Biochemist: The target is the addiction module toxin RelE: MRVFKNNEFKKWSKKQGIEDKDLLRAVREMNDGLYDANLGGSVYKKRLAYGGKGKRGGVRTILAFRVRDKAFFMYGFSKNKLANITEKDEVALKALAEVYLNLTNKQLNAAVDAGNLMEVKHEKIDS

The starting design is a 63-residue minibinder: MKKFKSLFEKAKKALLRLAKFLLVEDDKSSSAKMFKKVAKALKNLKKIDDKKKKKKKKKKKKK

Folding the sequences together gives this model.
Amino acid sequence: MRVFKNNEFKKWSKKQGIEDKDLLRAVREMNDGLYDANLGGSVYKKRLAYGGKGKRGGVRTILAFRVRDKAFFMYGFSKNKLANITEKDEVALKALAEVYLNLTNKQLNAAVDAGNLMEVKHEKIDS
Amino acid sequence: MKKFKSLFEKAKKALLRLAKFLLVEDDKSSSAKMFKKVAKALKNLKKIDDKKKKKKKKKKKKK
């Protein structure tokens, strides 16, 4: 299972204090079918709990995901932004997700080396 | 470009970055195939954006 962040998500998540371990936990939940909504195709909304959250803290993420294959964290937002996902937003997110999920492993490695994607490292467990 | 507010625009930007990356990739044959897919996706998004602006502008100017 390979997990990635794009540049947009990396910048946003750094400002939020979200760590890679939080993303890996979310992906494990996704593999168990635990997500907030499917936006169509391989695009999902997933709530992300992370340390220091208040009573109902946490943020929402949008990721391209294929079970036991790959996950790409594309965008994150506070709960106040949730209501603004439009139909054309969904079309664009699905197009991006399809491209990410169809990149070959060689292309993914090159994209990481070039800084176009950032790979989230697993602690070692397997896969 | 200062209007990267919508998810639509953010996804377009990510696709453009991928297109630029694929143009400089050493494995030209595999990258050319993926570049065509990305270019087609961008073209489709532009058509959808233009079509929505023409029709929805008349109706959704005020919601």

How does it sit on the toxin?

Structural biologist: These structures and binding outcomes are computed, so treat them as plausible estimates rather than measurements. Two binder helices cover a largely helical surface. On the first, Leu7, Ala11, Ala14, Leu15 and Leu18 follow a nonpolar strip including target Tyr75, Leu93, Leu96, Val99 and Tyr100, while Phe21 covers target Ala110, Ala111 and Ala114. The second adds Met34, Val38, Leu45 and Ile48. Binder Lys10 and Asp49 form salt bridges with target Glu8 and Lys88, respectively.

Biochemist: What happens in the first trial, with L18I, F21W and S31Y?

Structural biologist: It is a comparable predicted binder, so the parent sequence, meaning the best design so far, stays. Binder Ile18 keeps target Tyr100 and adds Val99, while Trp21 trades target Ala114 for Asn116. Binder Tyr31 rests against target Gln107, which loses its side-chain hydrogen bond to binder Ser30. Gains and losses may cancel.

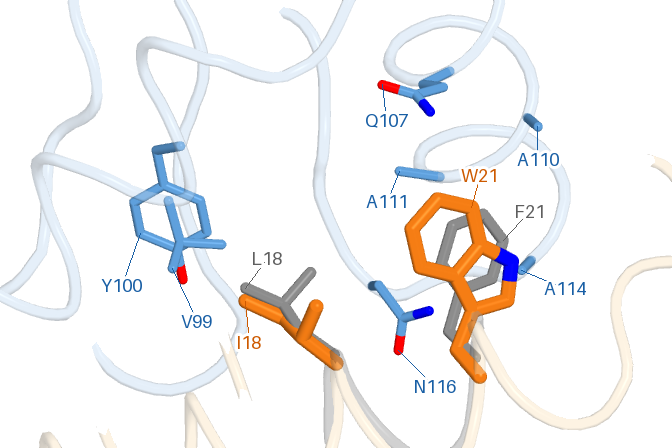
F21W and L18I near target Val99, Tyr100, Ala110 and Asn116, with old side chains gray, new ones orange and target residues blue. Only one of the repeated predictions is pictured each time, with dashes for its possible hydrogen bonds; the text goes by what most predictions agree on, which may be fewer bonds.

Biochemist: And L18I paired with R17Q?

Structural biologist: Predicted binding is again about level, and neither is kept. Binder Ile18 adds target Val99 and binder Leu15 picks up target Ala95, but the shorter Gln17 gives up arginine's backbone hydrogen bond with target Asn116.

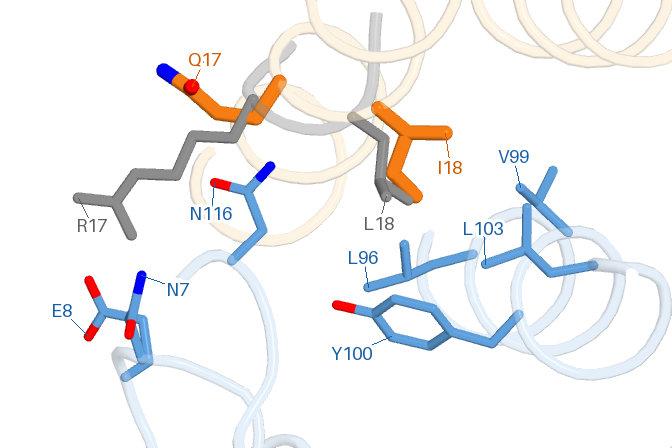
L18I and R17Q beside target Val99, Tyr100 and Asn116.

Biochemist: How about K10R, L45F and D49L?

Structural biologist: That makes a poorer predicted binder. Binder Arg10 keeps the bridge to target Glu8 and adds a hydrogen bond to Tyr75, and binder Phe45 spreads from target Ala92 onto Val91 and Ala95. However, Leu49 cannot pair with target Lys88, and binder Ser30 loses a hydrogen bond. The missing polar bonds or phenylalanine's bulk may outweigh the additions.

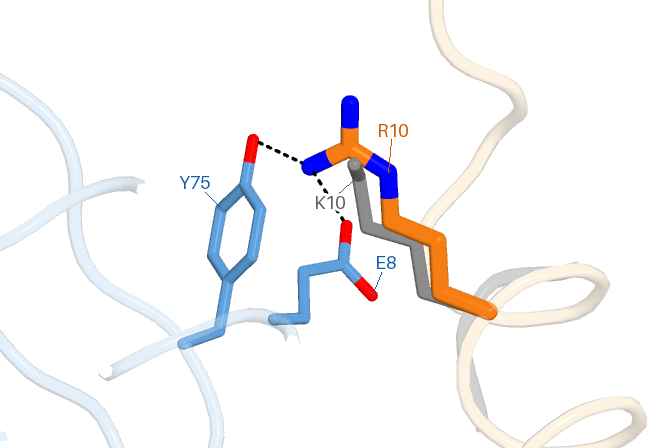
K10R with target Glu8 and Tyr75.

Biochemist: What do K10E, F21S and D49K do?

Structural biologist: They also give a poorer predicted binder. The two charge reversals remove the salt bridges to target Glu8 and Lys88, and the binder's small, polar Ser21 hardly reaches the alanine patch that phenylalanine covers. Any of these losses could contribute.

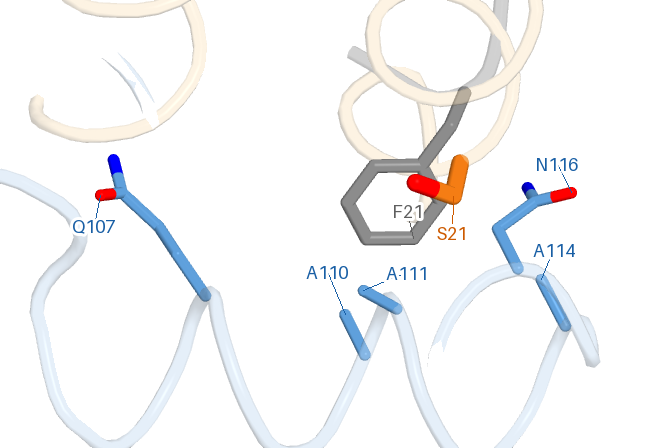
F21S facing target Ala110, Ala111 and Ala114.

Biochemist: What about L7R with K10Y?

Structural biologist: This is a poorer predicted binder, leaving the starting design as the parent sequence. Binder Arg7 gains a salt bridge to target Asp89 and a hydrogen bond to the Asn84 backbone, but brings charge among leucine's mostly nonpolar neighbours, where shedding water is probably costly. Binder Tyr10 still touches target Glu8 but cannot form a salt bridge.

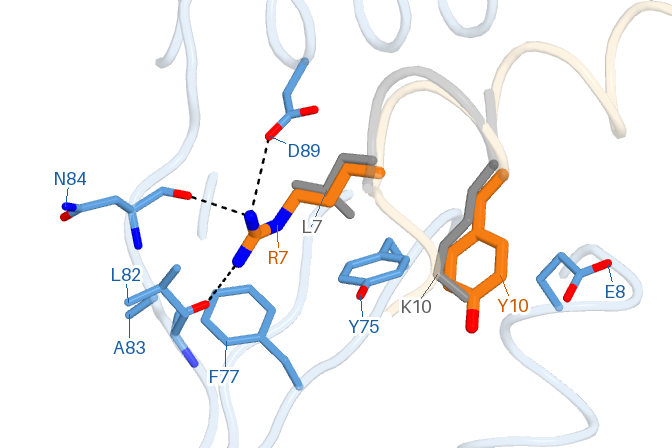
L7R and K10Y among target Glu8, Tyr75, Asn84 and Asp89.

Biochemist: And A41I with K52D?

Structural biologist: The pair yields a better predicted binder, which becomes the parent sequence. Binder Ile41 rests on target Ala95, which alanine only grazes. Asp52 replaces a positive side chain lying against target Lys88 with a salt-bridge partner. Binder Lys37 also pairs with target Glu98. Both fuller packing and matched charges plausibly help, though their shares are unknown.

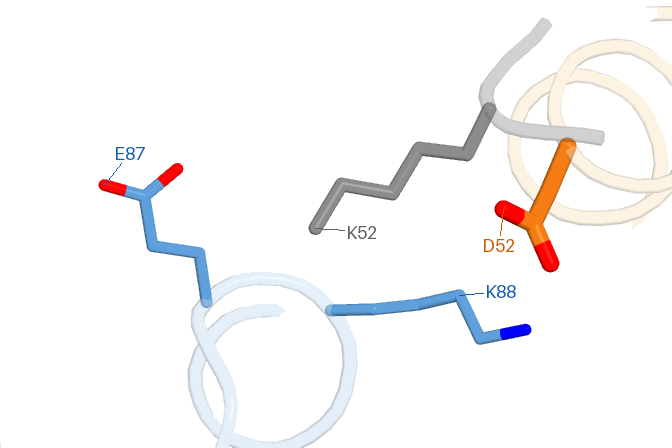
K52D near target Glu87 and Lys88.

Biochemist: On that background, how do F8W and F21H fare?

Structural biologist: The result is a poorer predicted binder. Binder Trp8 makes the same contacts as phenylalanine, with target Lys88, Asp89 and Ala92. His21 hydrogen-bonds to the backbone of target Ala110 but leaves Ala111 and Ala114. A polar ring may suit those methyl groups less well, although tryptophan's size could also matter.

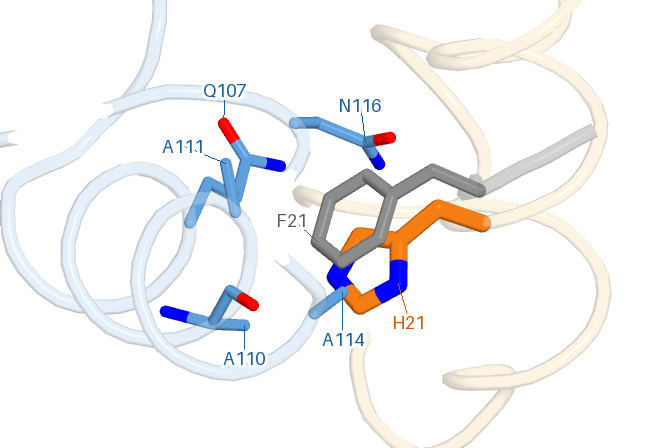
F21H beside target Ala110, Ala111 and Ala114.

Biochemist: What comes of L15Q, M34L and L45F?

Structural biologist: A far poorer predicted binder, with no reliable placement on the target and thus no new contacts to interpret. In the parent sequence, Leu15 lies on target Leu96 and Val99, Met34 on target Asn102 and Leu103, and Leu45 on target Ala92. Polar glutamine in the middle of that strip is a reasonable suspect, but its effect isn't isolated.

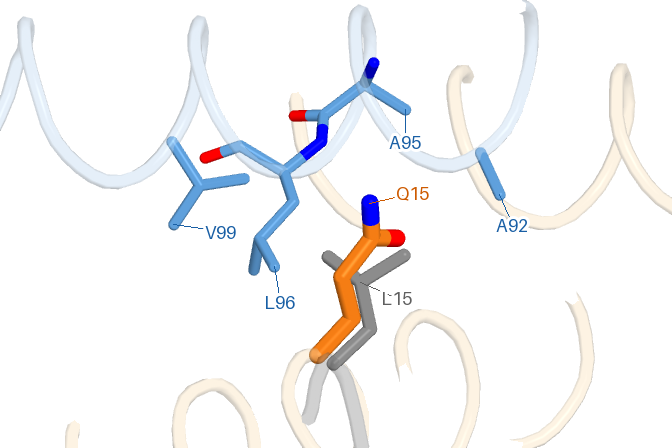
L15Q with target Ala92, Ala95, Leu96 and Val99.

Biochemist: How about L7K, F21M and M34N?

Structural biologist: Together they make a poorer predicted binder. Binder Lys7 puts charge beside target Ile85 and Leu93 and loses Phe77. Met21 covers two of the three target alanines. Asn34 exchanges packing against target Asn102 and Leu103 for a hydrogen bond to Gln107, and binder Lys37 loses its salt bridge. Making two hydrophobic positions polar is a likely cost.

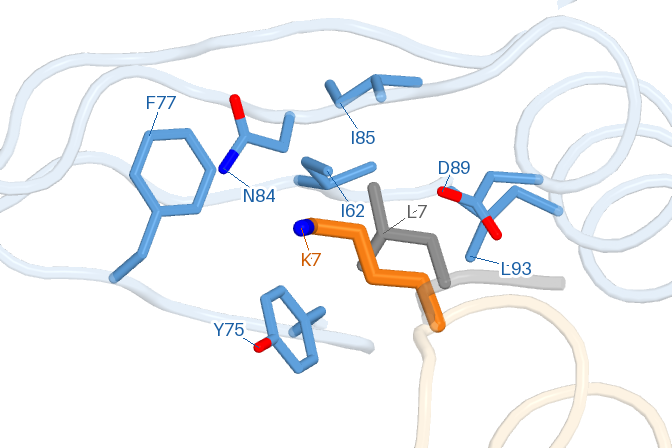
L7K among target Tyr75, Phe77, Ile85, Asp89 and Leu93.

Biochemist: And L7M, K10L and E25R?

Structural biologist: This is a similar predicted binder, so the parent sequence stands. Binder Met7 stays nonpolar and retains most of leucine's contacts. Leu10 gives up the bridge to target Glu8, but binder Lys13 takes it over, perhaps compensating. Binder loop position 25 only brushes target Ala110 with either side chain.

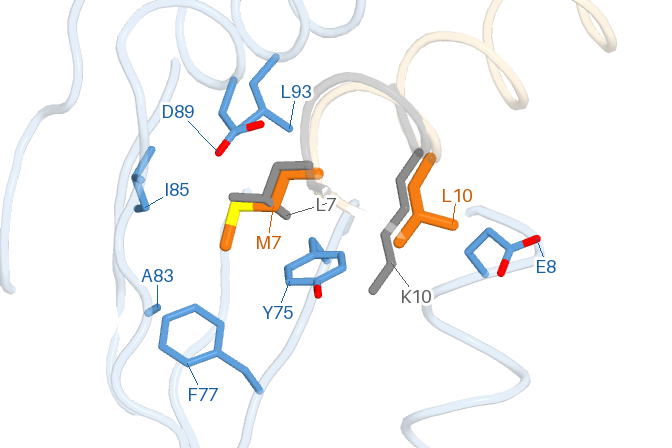
L7M and K10L near target Glu8, Tyr75, Ile85 and Leu93.

Biochemist: What happens with S31G, K37Y and L45E?

Structural biologist: That design is a far poorer predicted binder. Binder Glu45 loses leucine's hold on target Ala92, and Tyr37 replaces the salt bridge to target Glu98 with a hydrogen bond. The tyrosine also meets target Val99, which binder Val38 no longer touches. Gly31 loses a marginal contact with target Gln107 and may loosen the binder's second helix, compounding the lost packing.

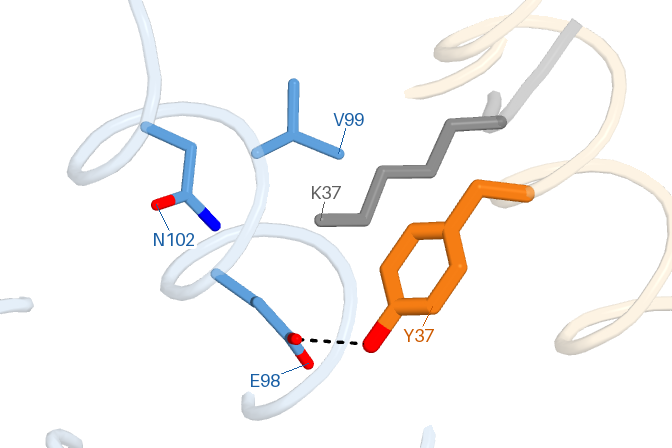
K37Y beside target Glu98, Val99 and Asn102.

Biochemist: What about M1S, L7P and L18I?

Structural biologist: They produce a better predicted binder, and all three carry forward. Binder Pro7 retains target Tyr75, Asp89 and Leu93 but loses Ile62, Phe77 and Ile85. Ile18 adds target Val99, binder Lys13 pairs with target Glu8, and binder position 1 remains outside the interface. Contacts alone don't explain the gain, especially as L18I also appears in two neutral trials. Proline may stabilize the start of the helix.

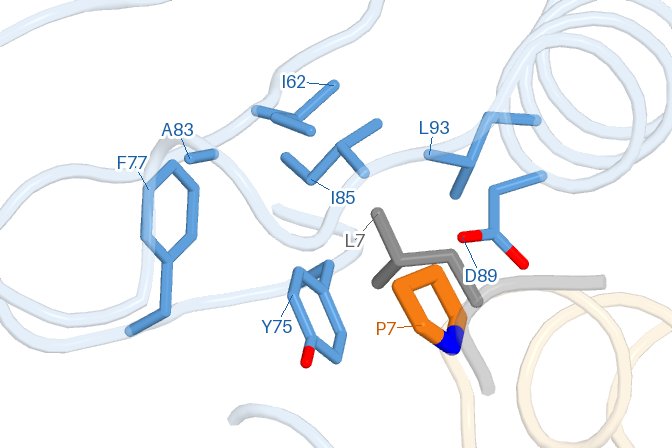
L7P with target Tyr75, Ile85, Asp89 and Leu93.

Biochemist: How do A14S, S30E and K57A compare?

Structural biologist: Predicted binding is essentially unchanged, and none is retained. Binder Ser14 sits on target Leu96 as alanine does, Glu30 loses the hydrogen bond to target Gln107, and binder position 57 has no lasting contact either way. That hydrogen bond seems dispensable.

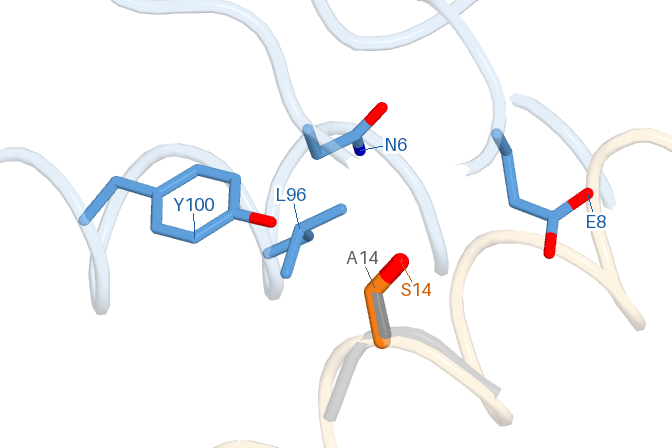
A14S near target Asn6, Leu96 and Tyr100.

Biochemist: And K5N, K13R and F21M?

Structural biologist: This is a better predicted binder and the new parent sequence. Binder Arg13 keeps the bridge to target Glu8 without lysine's close approach to target Lys11, possibly easing repulsion. Met21 holds target Ala110 and Ala111 but releases Ala114, while binder position 5 stays off the interface. Binder Arg17 now engages target Asn116, and Ile18 shifts from target Val99 to Leu103. F21M also occurs in a poorer design, so the accompanying substitutions probably matter.

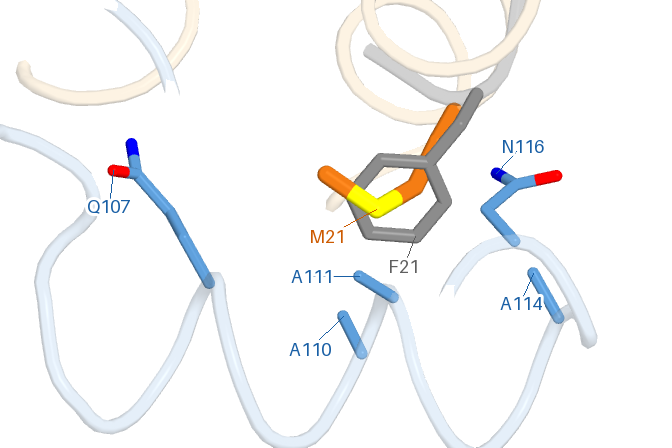
F21M facing target Ala110, Ala111 and Ala114.

Biochemist: What do A14S, S30E and I48V give?

Structural biologist: A roughly equivalent predicted binder, which isn't adopted. Binder Ser14 adds a hydrogen bond to target Asn6, while Glu30 loses one to target Gln107. The smaller Val48 keeps target Lys88 but drops Val91, which binder Leu45 picks up. Binder Lys37 loses its salt bridge. These exchanges appear to balance.

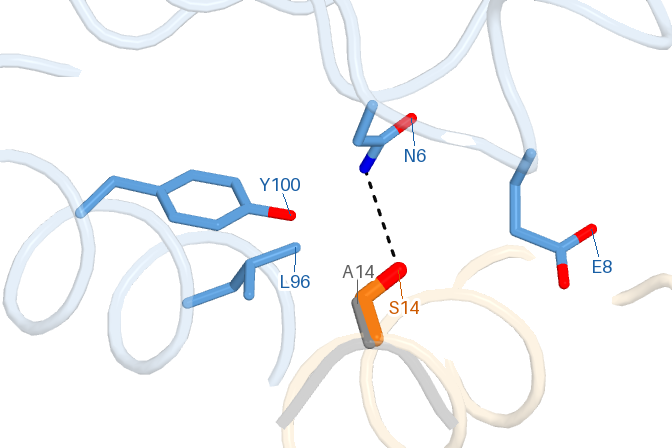
A14S beside target Asn6, Glu8 and Leu96.

Biochemist: And R17Q with S30E?

Structural biologist: It is about as good a predicted binder, so the parent sequence remains. Binder Gln17 loses target Asn7 but keeps the packing and backbone hydrogen bond with Asn116. Glu30 meets target Gln107 through a backbone hydrogen bond instead of serine's side-chain bond. Both sites seem to tolerate these polar alternatives.

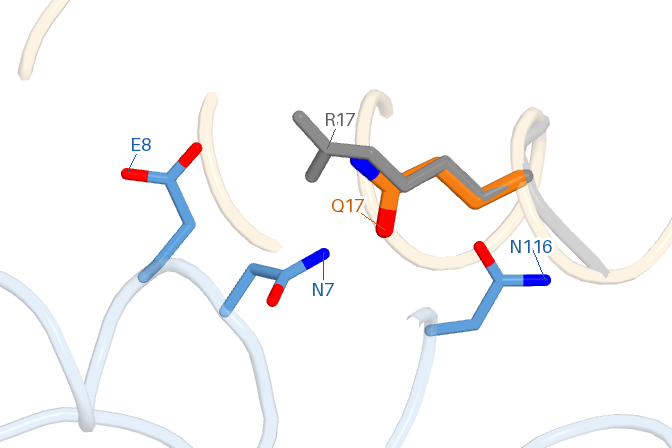
R17Q with target Asn7, Glu8 and Asn116.

Biochemist: Which design is best overall?

Structural biologist: The one carrying M1S, K5N, L7P, K13R, L18I, F21M, A41I and K52D: SKKFNSPFEKAKRALLRIAKMLLVEDDKSSSAKMFKKVAKILKNLKKIDDKDKKKKKKKKKKK

It is a far better predicted binder than the starting design, with a confidently modelled interface.

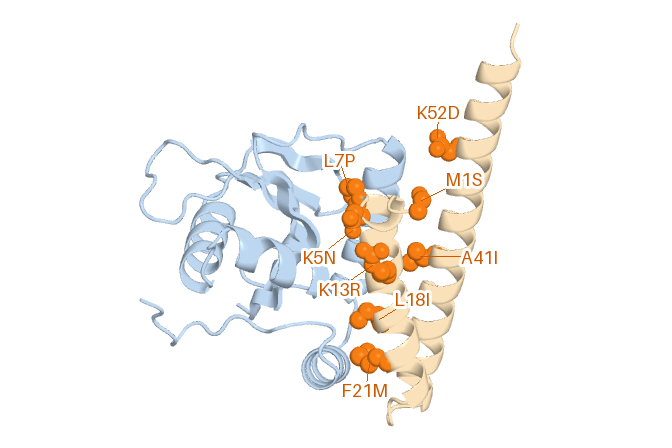
The final complex, with the target pale blue, the binder pale orange and side chains that differ from the start as orange spheres.

Biochemist: So what does this target want from a binder?

Structural biologist: The predictions favor a continuous nonpolar face over target Ala92, Leu93, Ala95, Leu96, Val99 and Leu103. The binder supplies it with small residues at 11 and 14 and larger hydrophobic ones at 8, 15, 18, 34, 38, 41 and 45. At one end, binder position 7 suits proline, leucine or methionine. At the other, position 21 suits methionine, phenylalanine or tryptophan against the target's alanines.

Around that face, they favor complementary charges: binder Asp49 and Asp52 by target Lys88, and a positive residue at binder position 10 or 13 by target Glu8. Binder positions 17 and 30 look more forgiving.

Because the substitutions come in groups, the cautions are inferences. On the binder, the predictions argue against positive charge at 7, losing the acid at 49, extra bulk at 45, and polar side chains at 15, 21, 34 or 45. An added hydrogen bond does not appear to repay lost hydrophobic packing.